Designing a helical binder for the CUB domain of Seizure 6-like protein 2

This site on a CUB domain of mouse Seizure 6-like protein 2 poses a mixed chemical problem: nonpolar side chains lie among charged ones and exposed backbone. A binder must cover the oily patches without leaving polar groups stripped of water and unpartnered.

Target sequence: CGGELSEPAGVVLSPDWPQSYSPGQDCVWGLHVQEEKRILLQVEILNVREGDMLTLFDGDGPSARVLAQLRGPQPRRRLLSSGPDLTLQFQAPPGPPNPGLGQGFVLHFKEV

Starting minibinder, 79 residues: LSPEERRRYMMELRMMIVMNLMMFIRILRMIRETGREIRGEEGSEEERREDRRVVRSFTRAFMRNFRRRVRRGVRRLMQ

Folding the sequences together gives this model.
């Protein structure tokens, strides 16, 4: 899971989507668009188990400023990066899964 | 596999395929709606090209997962 995406638009899916993801996940995606552009991230679906988290970093790599930490079910929403890079990290600890269906997420991004 | 187990696994595989395809269609509709809401426009060539790229990206990611699941299900039936 994870990887680098250098496209002007695309989709990021949780592991095994549309089936529930397994515990023990640590996936990192790097999204990169043109230098003079920004990234608009649309959360289409997000329903992660209690204790699991999707963190958005506003920049290249997980050392960048945290833009958002998304837990549990989330409504559809939009988030905008400050520059051409956005880093996504999905973490689900190992061991027995926490309560919840854990369907995961569908994220749509595009340069703007 | 017993005849009962084979019948159960076949039912499970069919249900999984139907549910995955229904979700695929639903998400495609949501993605297209989001694109229209953001721009507030329809019909531009640039918008259509962007939509095609997003649809291609989603389809590729979905099909990778879907093919893996179908292959696993078929393999279970052949045991």
């Amino acid at each position: 899971c994870g990887g680098e995406l250098s496209e002007p638009a695309g989709v990021v899916l949780s592991p095994d989507w549309p089936q529930s993801y397994s515990p023990g996940q640590d996936c990192v995606w790097g999204l990169h668009v043109q230098e003079e552009k920004r990234i608009l991230l649309q959360v289409e679906i997000l329903n992660v188990r209690e204790g699991d988290m999707l963190t958005l970093f506003d920049g290249d790599g997980p050392s960048a400023r945290v833009l958002a930490q998304l837990r549990g079910p989330q409504p559809r929403r939009r988030l905008l990066s400050s520059g051409p890079d956005l880093t996504l990290q999905f973490q689900a600890p190992p061991g027995p899964p926490n309560p919840g269906l854990g369907q995961g997420f569908v994220l749509h991004f595009k340069e703007v | 596999l017993s005849p009962e187990e084979r019948r159960r696994y076949m039912m499970e595989l069919r249900m999984m395929i139907v549910m995955n395809l229904m979700m695929f269609i639903r998400i495609l509709r949501m993605i297209r709606e989001t694109g229209r809401e953001i721009r507030g426009e329809e019909g531009s060539e640039e918008e259509r090209r962007e939509d095609r790229r997003v649809v291609r990206s989603f389809t590729r990611a979905f099909m990778r997962n879907f093919r893996r699941r179908v292959r696993r299900g078929v393999r279970r039936l052949m045991q």

The binder lays two helices across the target's strands and a loop containing target Asp16, Trp17 and Pro18. Every structure and every shift in binding described here is computed, and none is measured. Each round makes one change to the reference, the best design so far.

1. What follows from Asn65→Lys in the binder's second helix? Prediction: The variant is a far poorer predicted binder. Asn65 rests against target Asp16 and hydrogen-bonds to the backbone of target Trp17. With lysine, no reliable binding arrangement emerges, so a nearby acid is apparently not enough to make a long, positive side chain suitable.

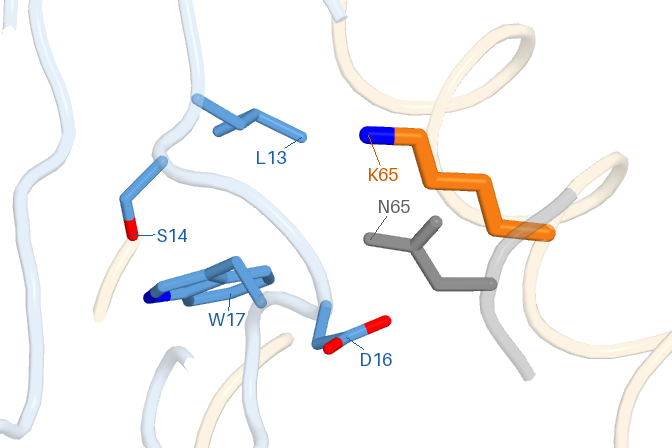
Asn65→Lys, with the old side chain in gray, the new one in orange, and target Leu13, Ser14, Asp16 and Trp17 in blue. Throughout, dashed lines are the polar contacts of just the one model drawn; some don't hold up in repeat predictions, and the text doesn't count them.

2. How does Phe58→Trp, also in the second helix, fare? Prediction: It is expected to reduce affinity greatly. Phe58 sits on a nonpolar patch formed by target Val11, Leu13 and Trp17. The tryptophan variant cannot be placed with confidence, perhaps because its larger ring does not fit.

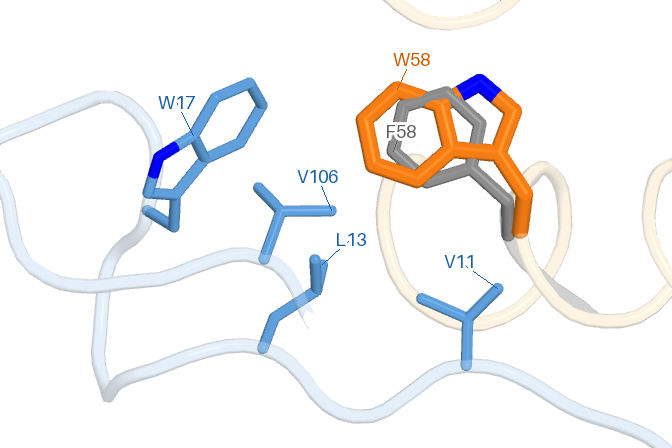
Phe58→Trp beside target Val11, Leu13, Trp17 and Val106.

3. What does Ala61→Ser do, one turn along the same helix? Prediction: The design is predicted to bind worse. Ala61 touches target Leu13, whereas the serine variant's placement is uncertain. A hydroxyl may be unwelcome against a hydrocarbon side chain that cannot hydrogen-bond to it.

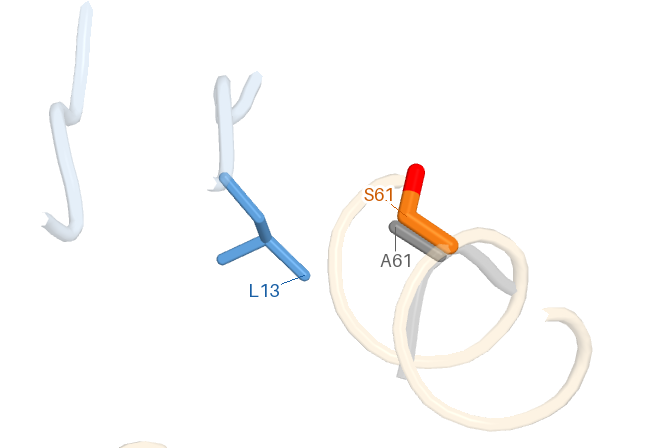
Ala61→Ser beside target Leu13.

4. How does the binder respond to Asn65→Leu? Prediction: A large loss of affinity is expected. Leucine resembles asparagine in size, but its side chain cannot hydrogen-bond to the backbone of target Trp17. That may matter in this reference, although the modelled complex is too uncertain to show it.

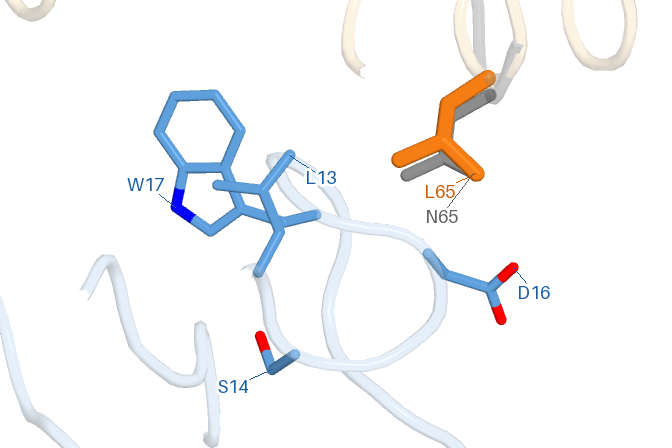
Asn65→Leu, laid onto the earlier design's pose, with target Leu13, Ser14, Asp16 and Trp17.

5. What about Asn65→Ile? Prediction: This variant is predicted to bind much worse, and no dependable complex is obtained. Isoleucine likewise lacks the amide that meets the target loop, consistent with this reference relying on that hydrogen bond.

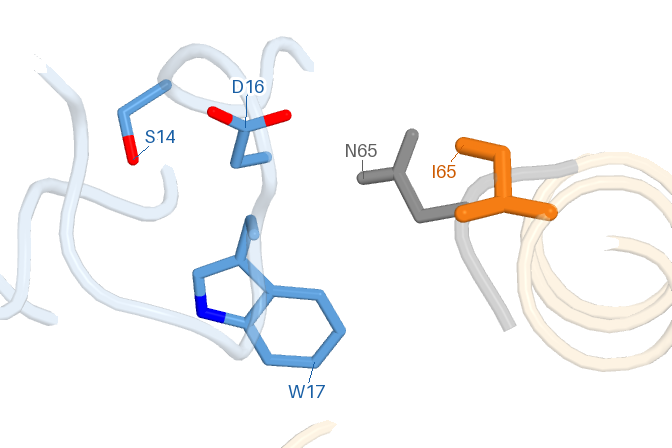
Asn65→Ile near target Ser14, Asp16 and Trp17.

6. What is the effect of Arg68→Tyr, farther along the binder's second helix? Prediction: The result is a poorer predicted binder. Arg68 only grazes target Asp16, and tyrosine finds no lasting partner. Binder Arg69 also stops packing against that aspartate. Removing a positive charge near the acid may contribute.

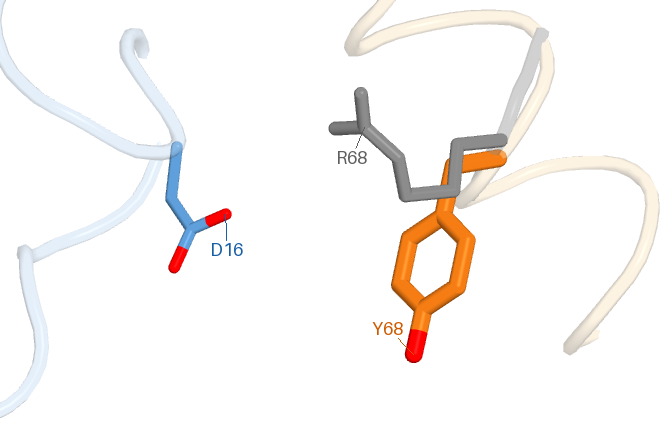
Arg68→Tyr near target Asp16.

7. Where does Phe58→Val leave the binder? Prediction: It is predicted to bind far worse. The variant has no trustworthy placement, and valine is probably too short to span target Val11, Leu13 and Trp17 as the phenyl ring does.

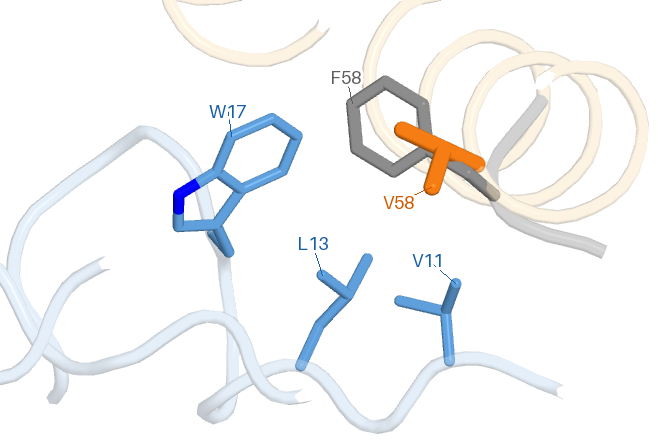
Phe58→Val with target Val11, Leu13 and Trp17.

8. What happens with Ile27→Thr in the binder's first helix? Prediction: The change is expected to enhance affinity greatly, and this design becomes the reference. Ile27 contacts target Trp17 and Ile45, while threonine contacts Trp17 and Val106. Binder Met30 now reaches target Ile45, and binder Ile31 reaches target Val11 and Val106. The smaller, still branched side chain plausibly lets the helix settle better against the strands.

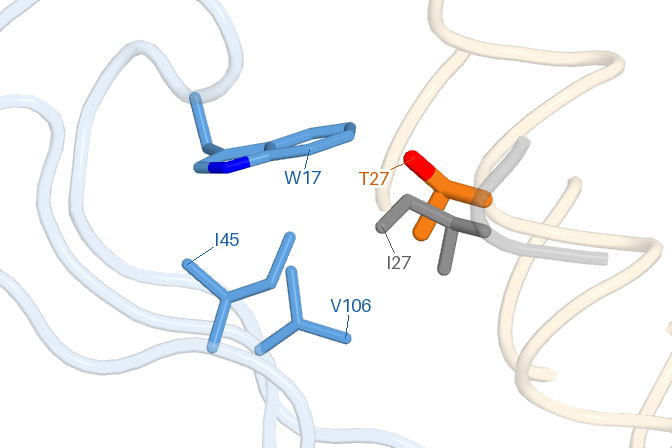
Ile27→Thr among target Trp17, Ile45 and Val106.

9. With Thr27 in the binder, what does Asn65→Leu do? Prediction: Expected affinity is about unchanged, and Asn65 stays. Leucine gives up the contact with target Asp16 and the backbone hydrogen bond, merely brushing target Trp17. Some first-helix packing is lost, while binder Met30 and Glu33 gain contacts with target Arg76. Comparison with round 4 suggests that Thr27 makes the hydrogen bond less essential.

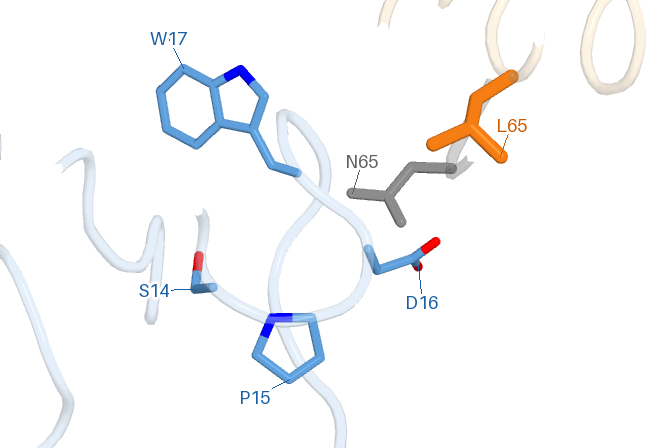
Asn65→Leu beside target Ser14, Pro15, Asp16 and Trp17.

10. How does Met30→Phe in the binder's first helix compare? Prediction: It gives a much poorer predicted binder. Methionine lies against target Glu44 and Ile45. Phenylalanine keeps Glu44 but exchanges Ile45 for target Arg76, so a rigid ring may be unable to follow the flexible chain toward the nonpolar surface.

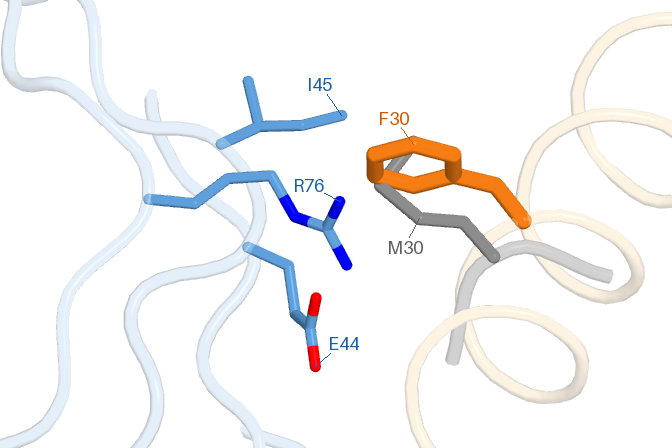
Met30→Phe with target Glu44, Ile45 and Arg76.

11. What comes of Val54→Asn in the binder's second helix? Prediction: It is expected to reduce affinity sharply. Valine packs against target His108. Asparagine keeps that contact and adds hydrogen bonds to His108 and the backbone of target Gly10. The contacts alone do not explain the loss, but the new bonds may fail to repay the cost of taking an amide out of water.

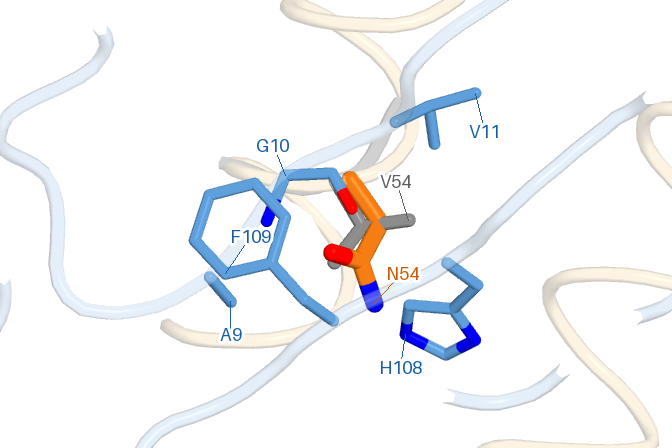
Val54→Asn near target Ala9, Gly10, Val11, His108 and Phe109.

12. How does Phe58→Asn affect the binder? Prediction: Binding is predicted to be far worse, with no convincing complex. A small amide seems a poor cover for target Val11, Leu13 and Trp17. Together with the tryptophan and valine variants, this suggests that both size and nonpolar character matter.

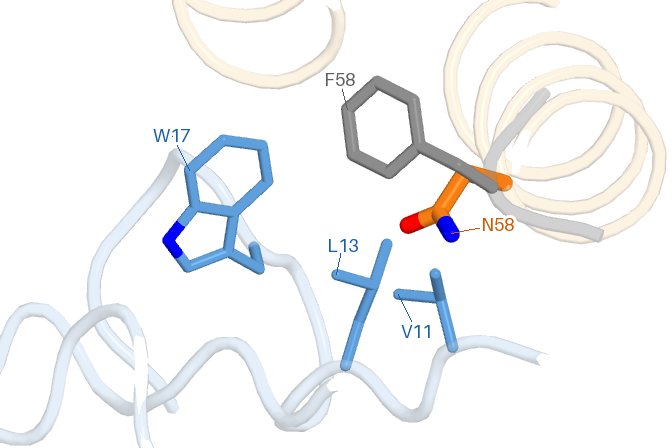
Phe58→Asn, laid onto the earlier design's pose, with target Val11, Leu13 and Trp17.

13. What results from Phe62→Val in the binder's second helix? Prediction: The variant is a far poorer predicted binder. Phe62 contacts target Trp17 and Pro18, but valine reaches only Trp17. Binder Met30 also loses target Ile45, and binder Ile31 loses target Val106. Aromatic rings pack well against proline, and this one may help seat both helices.

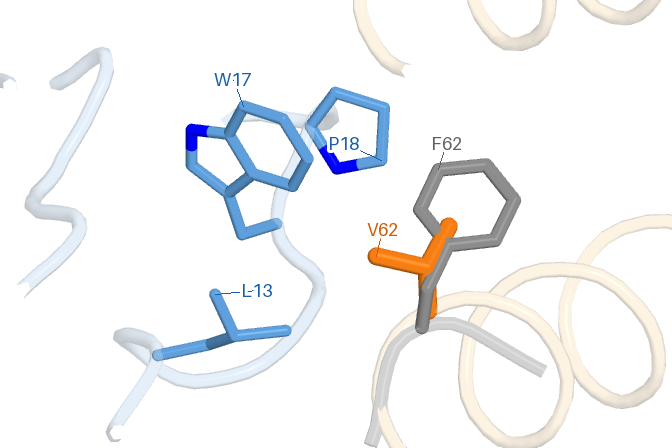
Phe62→Val beside target Leu13, Trp17 and Pro18.

14. What does Arg69→Asn, late in the binder's second helix, bring? Prediction: The design is predicted to bind better and becomes the reference. Both residues hydrogen-bond to the backbone of target Asp16 and touch target Gln19. Elsewhere, binder Arg72 gains a salt bridge to Asp16 and binder Met16 meets Gln19, though binder Met30 loses target Ile45. The shorter, neutral side chain may do the same job while making room for its neighbors.

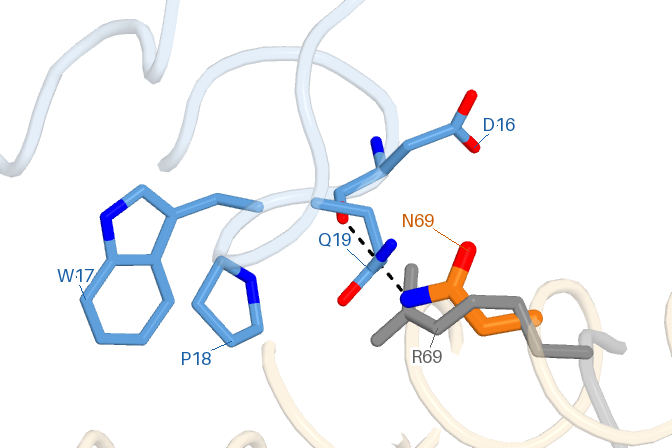
Arg69→Asn with target Asp16, Trp17, Pro18 and Gln19.

15. What is the outcome of Asn20→Gly in the binder's first helix? Prediction: Computed binding is much the same, so the reference stands. Asn20 touches target Pro18 and hydrogen-bonds to target Gln19, whereas glycine scarcely reaches Pro18. Other contacts along the helix are both gained and lost, which may offset the missing side chain.

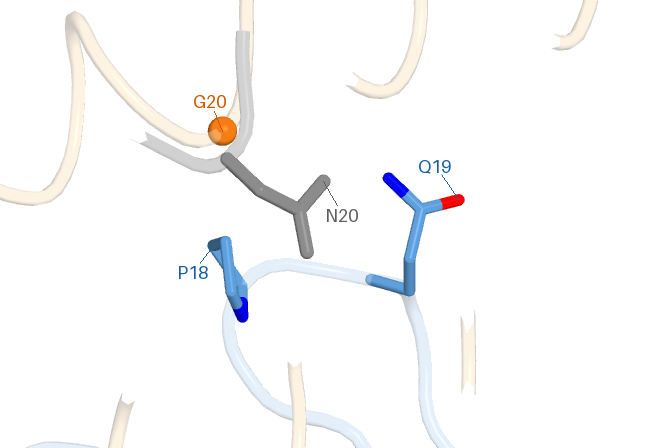
Asn20→Gly near target Pro18 and Gln19.

16. How does Glu50→Leu, early in the binder's second helix, turn out? Prediction: It yields a better predicted binder, which becomes the reference. Glutamate forms a salt bridge with target Lys110. Leucine forfeits that pairing but still touches the lysine and adds target Pro8 and Ala9, while several contacts shift elsewhere. Broader nonpolar packing probably outweighs a salt bridge that competes with water.

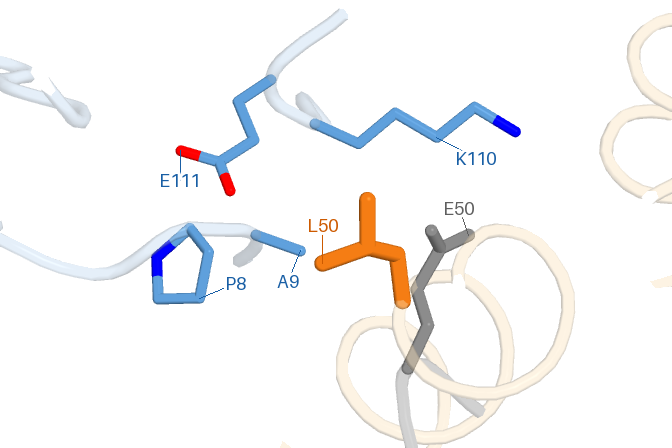
Glu50→Leu among target Pro8, Ala9, Lys110 and Glu111.

17. What does Ala61→Leu do to the binder? Prediction: Expected affinity stays about level, and the change is not kept. Leucine retains alanine's contact with target Leu13 and adds target Val11, while binder Arg53 loses target Ala9. The position appears to accept extra nonpolar bulk without rewarding it.

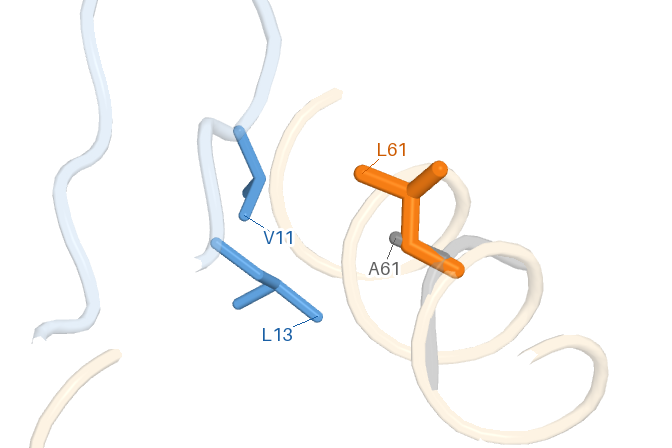
Ala61→Leu beside target Val11 and Leu13.

The best design overall carries Ile27→Thr, Arg69→Asn and Glu50→Leu. It is predicted to bind far better than the start, and its interface is modelled with confidence.

Final sequence: LSPEERRRYMMELRMMIVMNLMMFIRTLRMIRETGREIRGEEGSEEERRLDRRVVRSFTRAFMRNFRRNVRRGVRRLMQ

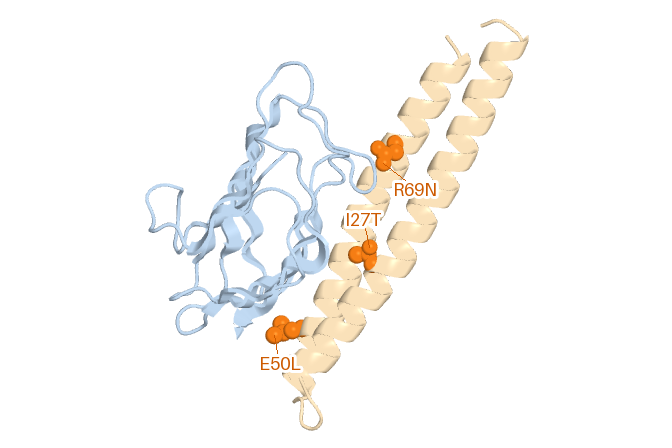
The whole final complex, with the target in pale blue, the binder in pale orange, and side chains that differ from the start as orange spheres.

For this target, the predictions favor a core of binder Phe58 on target Val11, Leu13 and Trp17, with binder Phe62 on target Trp17 and Pro18. Around it, they favor a compact threonine at binder position 27, flexible methionine at 30, leucine at 50, valine at 54, and alanine or leucine at 61. Beside target Asp16, they favor binder Asn69 bonding to the backbone, with Arg68 and Arg72 supplying positive charge. Binder Asn65 is the safest choice at its position, although leucine is tolerated once Thr27 is present.

The predictions argue against shrinking either core phenylalanine, enlarging Phe58, placing the tested aromatic rings at binder positions 30 and 68, or putting polar side chains at 54, 58 or 61, even where new hydrogen bonds form.